The target is a putative bacterial toxin-antitoxin system toxin component of the PIN family.

Target sequence: MAKIVIDANVLISAAYGGVPLDAVSRAFSTGEVFLSPSVIEEIDATIRRLSSKIGEEKTGYLLTLWKRFQSHCTILLPREKAAICRDPKDDAYLHLCIAARADFLVTGDKDLLAVHPGSVAVLPVGLKIVTPRRFLELPRNR

Starting antibody Fv, numbered sequentially along each chain: VH: EVQLLESGGGLVQPGGSLRLSCAASGFTFSSADMNWVRQAPGKGLEWVSSIPRSGNSTYYADSVKGRFTISRDNSKNTLYLQMNSLRAEDTAVYYCAGELIGKLFEVWGQGTTVTVSS VL: DIQMTQSPSSLSASVGDRVTITCRSSQRKYYVINWYQQKPGKAPKLLIFVAIPLQSGVPSRFRGSGSETDFTLTISGLQPEDSATYYCQQEYKFTATFGGGTKVEIK

Predicted structure:
Amino acid sequence: MAKIVIDANVLISAAYGGVPLDAVSRAFSTGEVFLSPSVIEEIDATIRRLSSKIGEEKTGYLLTLWKRFQSHCTILLPREKAAICRDPKDDAYLHLCIAARADFLVTGDKDLLAVHPGSVAVLPVGLKIVTPRRFLELPRNR
Amino acid sequence: EVQLLESGGGLVQPGGSLRLSCAASGFTFSSADMNWVRQAPGKGLEWVSSIPRSGNSTYYADSVKGRFTISRDNSKNTLYLQMNSLRAEDTAVYYCAGELIGKLFEVWGQGTTVTVSS
Amino acid sequence: DIQMTQSPSSLSASVGDRVTITCRSSQRKYYVINWYQQKPGKAPKLLIFVAIPLQSGVPSRFRGSGSETDFTLTISGLQPEDSATYYCQQEYKFTATFGGGTKVEIK
Repeated sequence: MAKIVIDANVLISAAYGGVPLDAVSRAFSTGEVFLSPSVIEEIDATIRRLSSKIGEEKTGYLLTLWKRFQSHCTILLPREKAAICRDPKDDAYLHLCIAARADFLVTGDKDLLAVHPGSVAVLPVGLKIVTPRRFLELPRNR
Repeated sequence: EVQLLESGGGLVQPGGSLRLSCAASGFTFSSADMNWVRQAPGKGLEWVSSIPRSGNSTYYADSVKGRFTISRDNSKNTLYLQMNSLRAEDTAVYYCAGELIGKLFEVWGQGTTVTVSS
Repeated sequence: DIQMTQSPSSLSASVGDRVTITCRSSQRKYYVINWYQQKPGKAPKLLIFVAIPLQSGVPSRFRGSGSETDFTLTISGLQPEDSATYYCQQEYKFTATFGGGTKVEIK
């Protein structure tokens, strides 16, 4: 059973269907999805930043969906605080990957995708940092 | 081990009052959003009321708004429903249900029966 | 005042059949749709949260789909234990509305 971390924009994009929804659906049906307090705060902030752009009704929908996602995740408290990426917000996802011993980080963020896990000693050796589309191309039992 | 147990149902006359309780065990009650859902005899499910884990807000179906009050006591791991001005159409089995963070999606009690009849 | 119209109200099918249950929202809005199973004398059980299937204790033969106002639950390869009443539920923040239910009987 794969251990999976999903970034904020993938989760939010899943609300609108398509490849992000397919990737999130596979993650929950084939693996265990993890969150941390720092990642939860980032997702909350991202939804709130969108509220002025998308209106009250769609914001309520995203919050409802996000509530349901949280109920299906395992919450961890990462101990690692190392600076790995240029943007500290991105480090929260990697710290969570360390705590979860994650197999996958599903993201569209170029900074995260540029990280080579084998070159960063603290990251899980088998960690794959992939886009939603790449995640779907991998074998289903992974 | 994870359980919700409703109590306080019974026979009451129209216009009367009842207070339902839901005792929680085997999980962290303070981390659960709690709900009441009812089912009239031979009928479908009807959402009645919700209270988030924060307890800072309460939500009601239009059919019960102003008559029913949901509350929770996290120190006693107990959810409540105060039902006032009862009507015949409130006759139902009342379920409490909890939505938990983590791998437990929902937990439901077995229900308590409320009968509103002259 | 959202209403969920669920159809059919009942159906009878054979083991191995593919059955489809439809739920229609009275408004074109963004709501999370859930599906519940209830067996006689039992509390309801959540089967499907939106388009995301629950793998813990929920067989893969259950599949939800749909968008906007029209939503479906599909059971592929109906089994005797699937005899139950099925409800759709729409959710927005901390409020909810159930459909009227679909009773599934096995021939």

Every structure and outcome here reflects a computed prediction of the interface, not a laboratory measurement.

The first candidate, F to E at light position 94, is predicted to reduce affinity greatly. In the starting design, this CDR-L3 phenylalanine only grazes target K67. Glutamate could in principle pair with that lysine, but the variant cannot be placed reliably, and so slight a contact does not explain the loss.

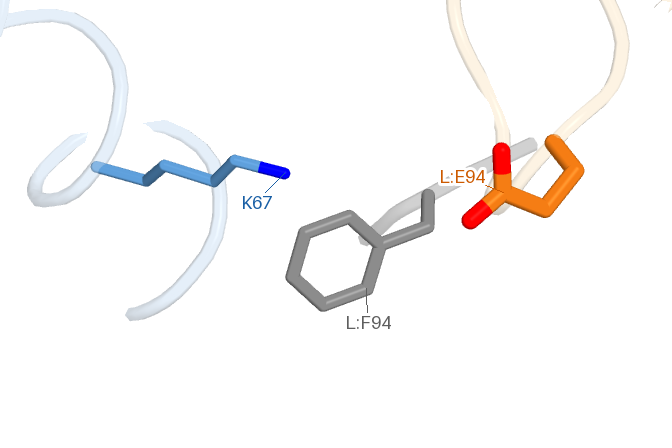
F to E at light position 94 beside target K67, with the old side chain gray, the new one orange and target residues blue. Dashes in these pictures mark polar contacts in a single prediction; the text follows the consensus of the predictions, so the two can differ.

With G to V at heavy position 102, predicted affinity is sharply down. The CDR-H3 glycine forms a backbone-to-backbone hydrogen bond with target S71, whereas valine yields no dependable complex. A branched side chain may obstruct this close approach or disfavor the loop conformation it requires.

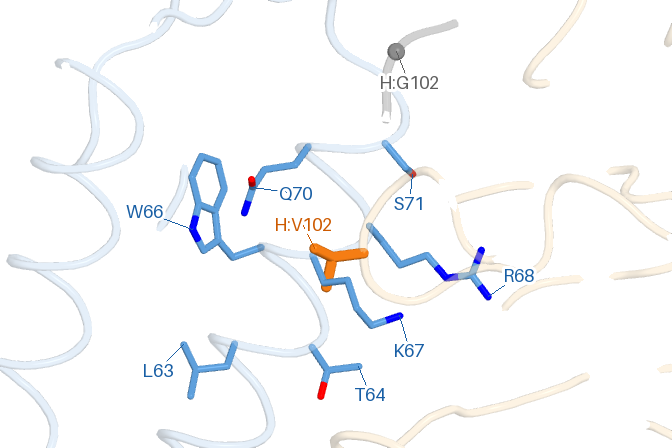
G to V at heavy position 102, overlaid on the earlier pose, near target K67, R68, Q70 and S71.

The next candidate combines V to Y at light position 32, K to L at light 93 and F to D at light 94, and its computed effect on binding is highly unfavorable. In the incumbent, still the starting design, light V32 lies against target Y61, T64 and L65, light K93 contacts target G60 and T64, and light F94 skims target K67. The variant's placement is uncertain, and no single substitution can be blamed.

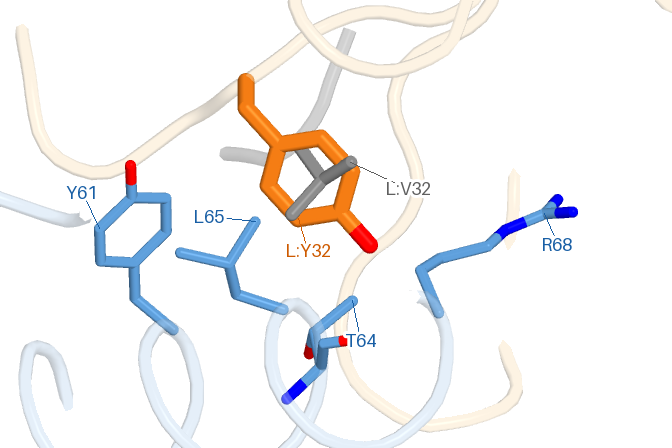
V to Y at light position 32, overlaid on the earlier pose, with target Y61, T64, L65 and R68.

A binder with N to R at light position 34 is predicted to bind far more weakly than the incumbent. The CDR-L1 asparagine just reaches target R68. Arginine would bring bulk and a like charge to that spot, a plausible cause, although there is no trustworthy structure to confirm it.

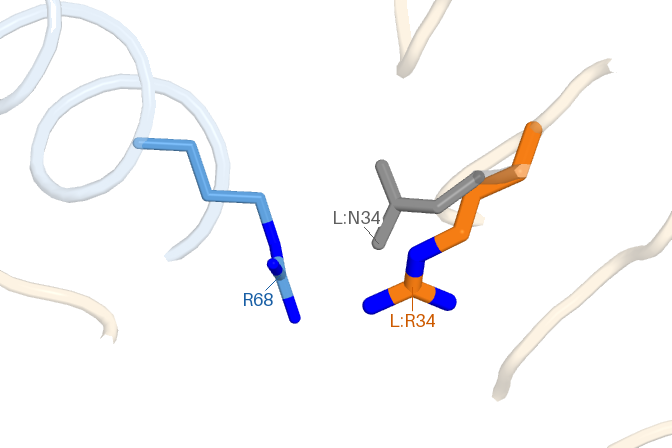
N to R at light position 34, with target R68.

Modelled binding strength for Y to L at light position 92 is much lower than the incumbent's. The CDR-L3 tyrosine hydrogen-bonds to the backbone of target E56 and E57 and rests against E57 and G60. Leucine has neither ring nor hydroxyl, which may be why no clear binding mode emerges.

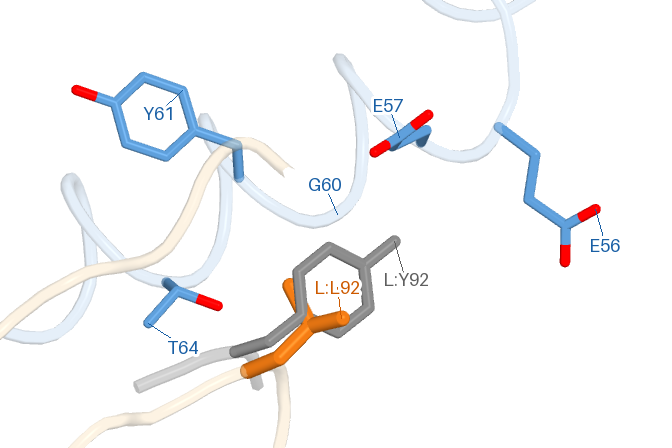
Y to L at light position 92, with target E56, E57, G60, Y61 and T64.

Taken alone, K to L at light position 93 is predicted to enhance affinity. Leucine keeps the packing against target G60 and the backbone hydrogen bond to target T64, and adds contact with target L63. A nonpolar side chain probably suits this patch better than a charged one. This candidate becomes the incumbent, which suggests that the earlier triple substitution suffered from one or both of its other changes.

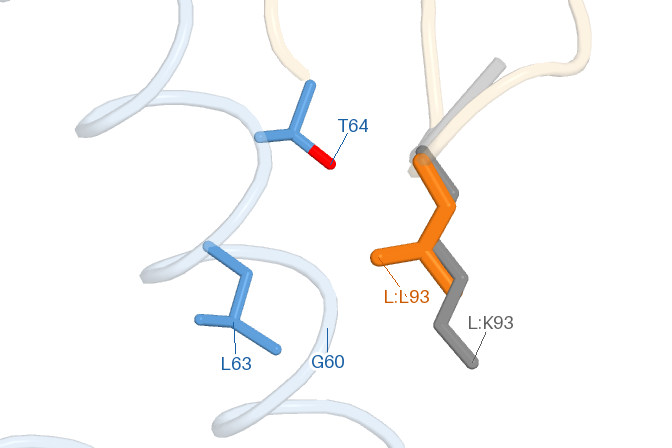
K to L at light position 93, with target G60, L63 and T64.

With I to L at light position 52, predicted affinity is about flat. The CDR-L2 isoleucine sits against target S25 and F69, while leucine only brushes target L21 and V24. The original packing thus appears to contribute little overall. The incumbent stays.

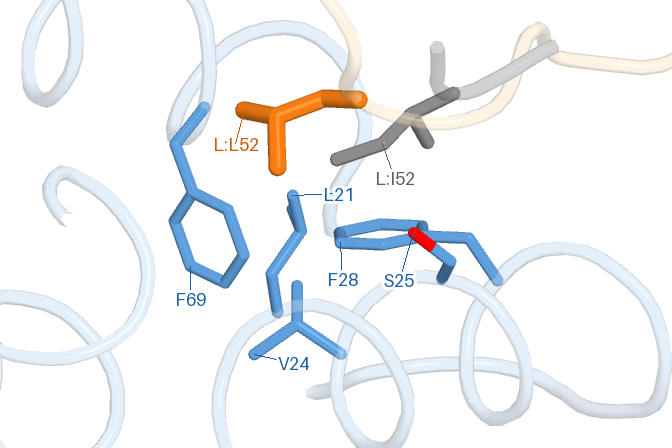
I to L at light position 52, with target L21, V24, S25, F28 and F69.

The computed effect of Y to M at light position 30 is unfavorable for binding. In CDR-L1, methionine preserves the tyrosine's packing against target K58 and Y61 and adds a backbone hydrogen bond to target E57. Elsewhere, however, heavy K103 loses its salt bridge to target E32, and packing lapses between heavy E99 and target K67 and between light Y92 and target E57. The ring may help seat the whole Fv.

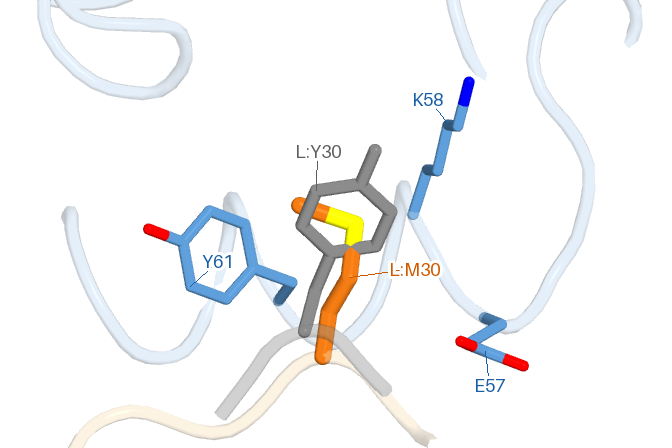
Y to M at light position 30, with target E57, K58 and Y61.

A binder with F to L at heavy position 105 is expected to bind about as strongly as the incumbent. Either side chain leans on target H72 from CDR-H3, so this contact does not seem to require an aromatic ring. The phenylalanine is retained.

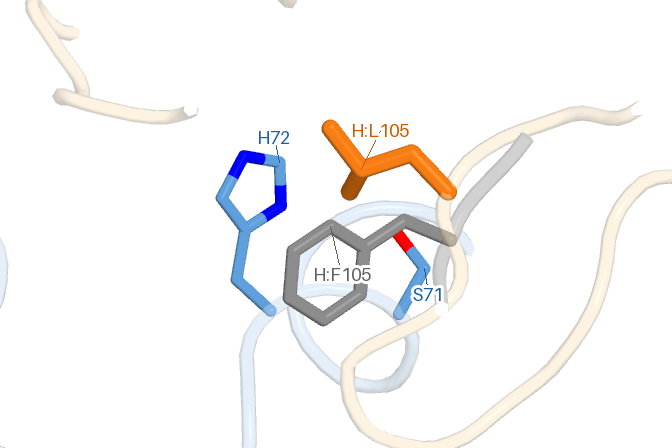
F to L at heavy position 105, with target S71 and H72.

Predicted binding strength for I to A at light position 52 is higher than the incumbent's. Alanine gives up the packing against target S25 and F69, keeping only a faint touch on S25. Light R28 gains a salt bridge to target E57, and light F49 and V50 gain packing against target F28 and R68, respectively. Packing is lost between heavy E99 and target K67, light K29 and target E57, and light F49 and target R68. Since leucine, as large as isoleucine, brings no benefit, reduced bulk may be what lets the neighbors settle. The alanine is carried forward.

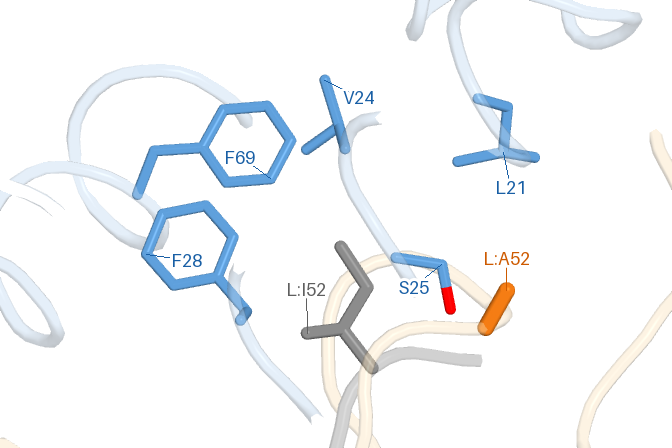
I to A at light position 52, with target L21, V24, S25, F28 and F69.

Q to L at light position 55 is modelled as an affinity-reducing substitution. The CDR-L2 glutamine hydrogen-bonds to target H72, which a leucine side chain cannot do, and only marginal contact with target F28 and S29 takes its place. Light R28 also loses its salt bridge, and light V50 its packing against target R68 and F69. The polar amide probably helps hold this loop in position.

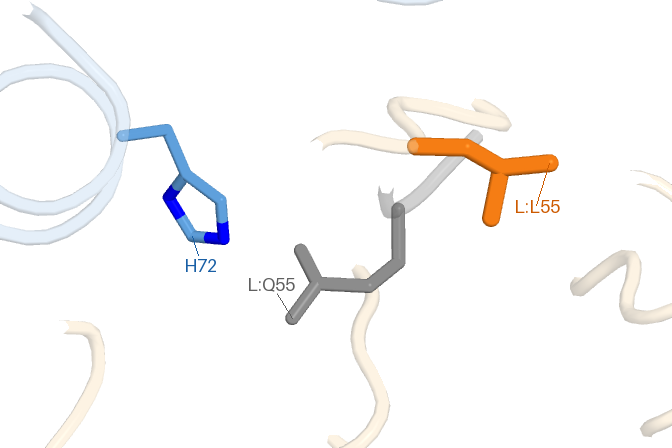
Q to L at light position 55, with target H72.

With F to L at light position 49, predicted affinity is steeply down. This framework phenylalanine nestles among target F28, F69 and H72, whereas leucine meets only target R68 and H72. The hydrogen bond from light Y36 to target R68 disappears, along with the light R28 salt bridge and the contact of light V50 with target F69. The target's aromatic cluster appears to need a broad ring.

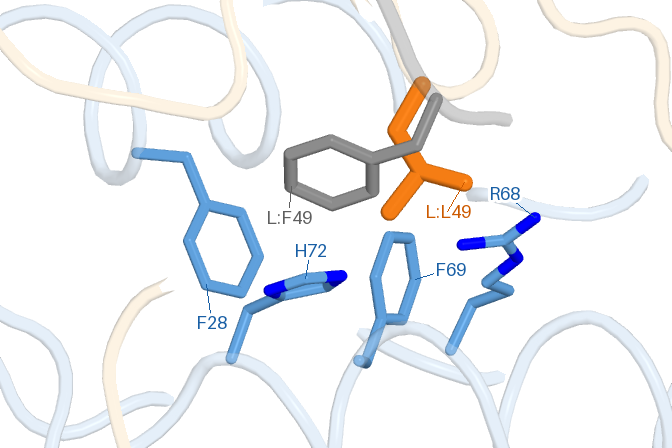
F to L at light position 49, with target F28, R68, F69 and H72.

The modelled effect of E to N at light position 91 is unfavorable for binding. The CDR-L3 glutamate forms salt bridges with target K67 and R68, while neutral asparagine keeps only the packing against target T64. Heavy D33 picks up a salt bridge to target K67, but light Y36 and R28 lose their bonds to target R68 and E57. A negative charge here seems hard to replace.

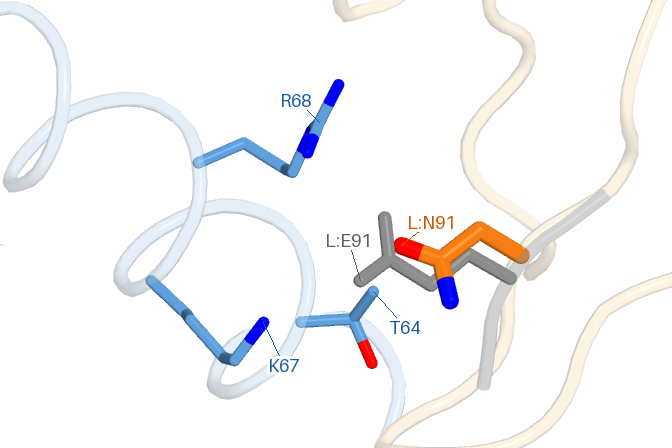
E to N at light position 91, with target T64, K67 and R68.

A binder with E to L at heavy position 99 is predicted to bind more strongly than the incumbent. This CDR-H3 glutamate also bridges to target K67 and R68, and packs against R68 and S71. Leucine forfeits the bridges but lies against all three residues. Light L93 gains a backbone hydrogen bond to target K67, and light F49 regains target R68. The light R28 salt bridge is lost, as is the packing of light E91 against target R68 and light F94 against target K67. With light E91 already pairing the charges, covering the hydrocarbon stems of the basic residues may be worth more than another acid. The leucine is kept.

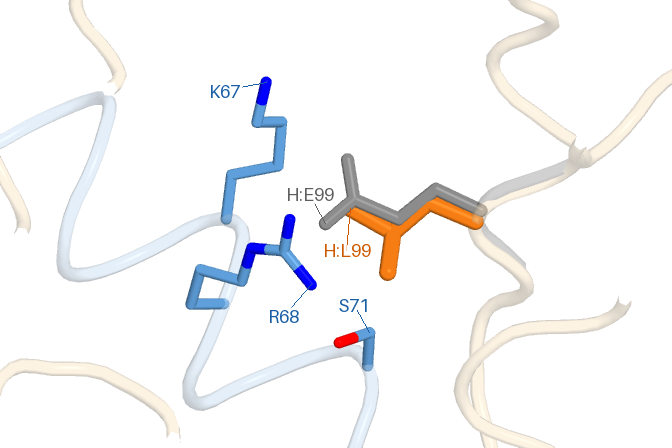
E to L at heavy position 99, with target K67, R68 and S71.

For the candidate combining L to D at heavy position 104, P to S at light 53 and L to I at light 54, computed binding strength is higher than the incumbent's. Heavy D104 forms a backbone-to-backbone hydrogen bond with target S71, which the leucine scarcely reaches. Light S53 exchanges proline's packing against target S25 and F28 for glancing contacts, and light I54 preserves the backbone hydrogen bond and packing at target S29. Light E91 takes over from light F49 in packing against target R68. The substitutions are adopted together, and their separate contributions are unknown.

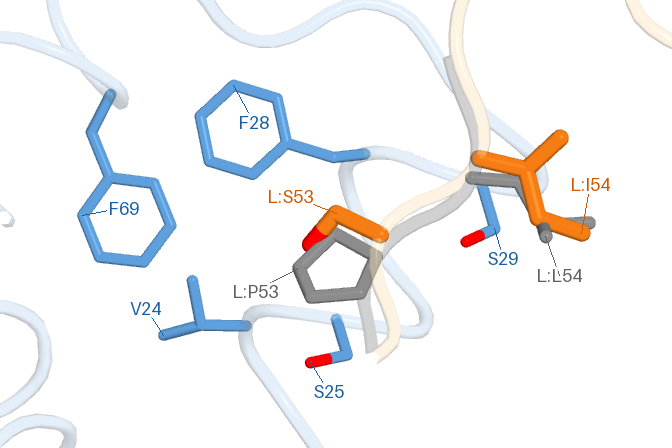
P to S at light position 53 and L to I at light position 54, with target V24, S25, F28, S29 and F69.

This last candidate is the best overall, with a confidently modelled interface and predicted binding far better than the starting design's. It carries heavy L99 and D104 and light A52, S53, I54 and L93.

Final sequence: VH: EVQLLESGGGLVQPGGSLRLSCAASGFTFSSADMNWVRQAPGKGLEWVSSIPRSGNSTYYADSVKGRFTISRDNSKNTLYLQMNSLRAEDTAVYYCAGLLIGKDFEVWGQGTTVTVSS VL: DIQMTQSPSSLSASVGDRVTITCRSSQRKYYVINWYQQKPGKAPKLLIFVAASIQSGVPSRFRGSGSETDFTLTISGLQPEDSATYYCQQEYLFTATFGGGTKVEIK

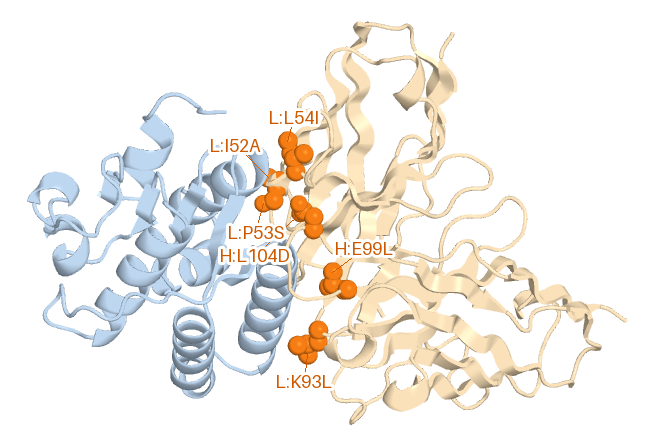
The final complex, with the target pale blue, the binder pale orange and side chains that differ from the start as orange spheres.

The predictions favor a binder that follows the target's helical surface from E56 to H72 and reaches across to F28 and S29. On the light chain, they favor aromatic F49 against target F28, F69 and H72, acidic E91 opposite target K67 and R68, polar Q55 at target H72, and tyrosines at 30 and 92 near target E57 and Y61. Leucine suits light 93 and heavy 99, and a small side chain suits light 52. Heavy 102 to 104 supply backbone hydrogen bonds to target Q70, S71 and C73, with glycine preferred to valine at heavy 102, while heavy 105 accepts phenylalanine or leucine. The predictions argue against arginine at light 34, an acid at light 94, aliphatic replacements for the rings at light 30, 49 and 92, and loss of the amide at light 55 or the charge at light 91.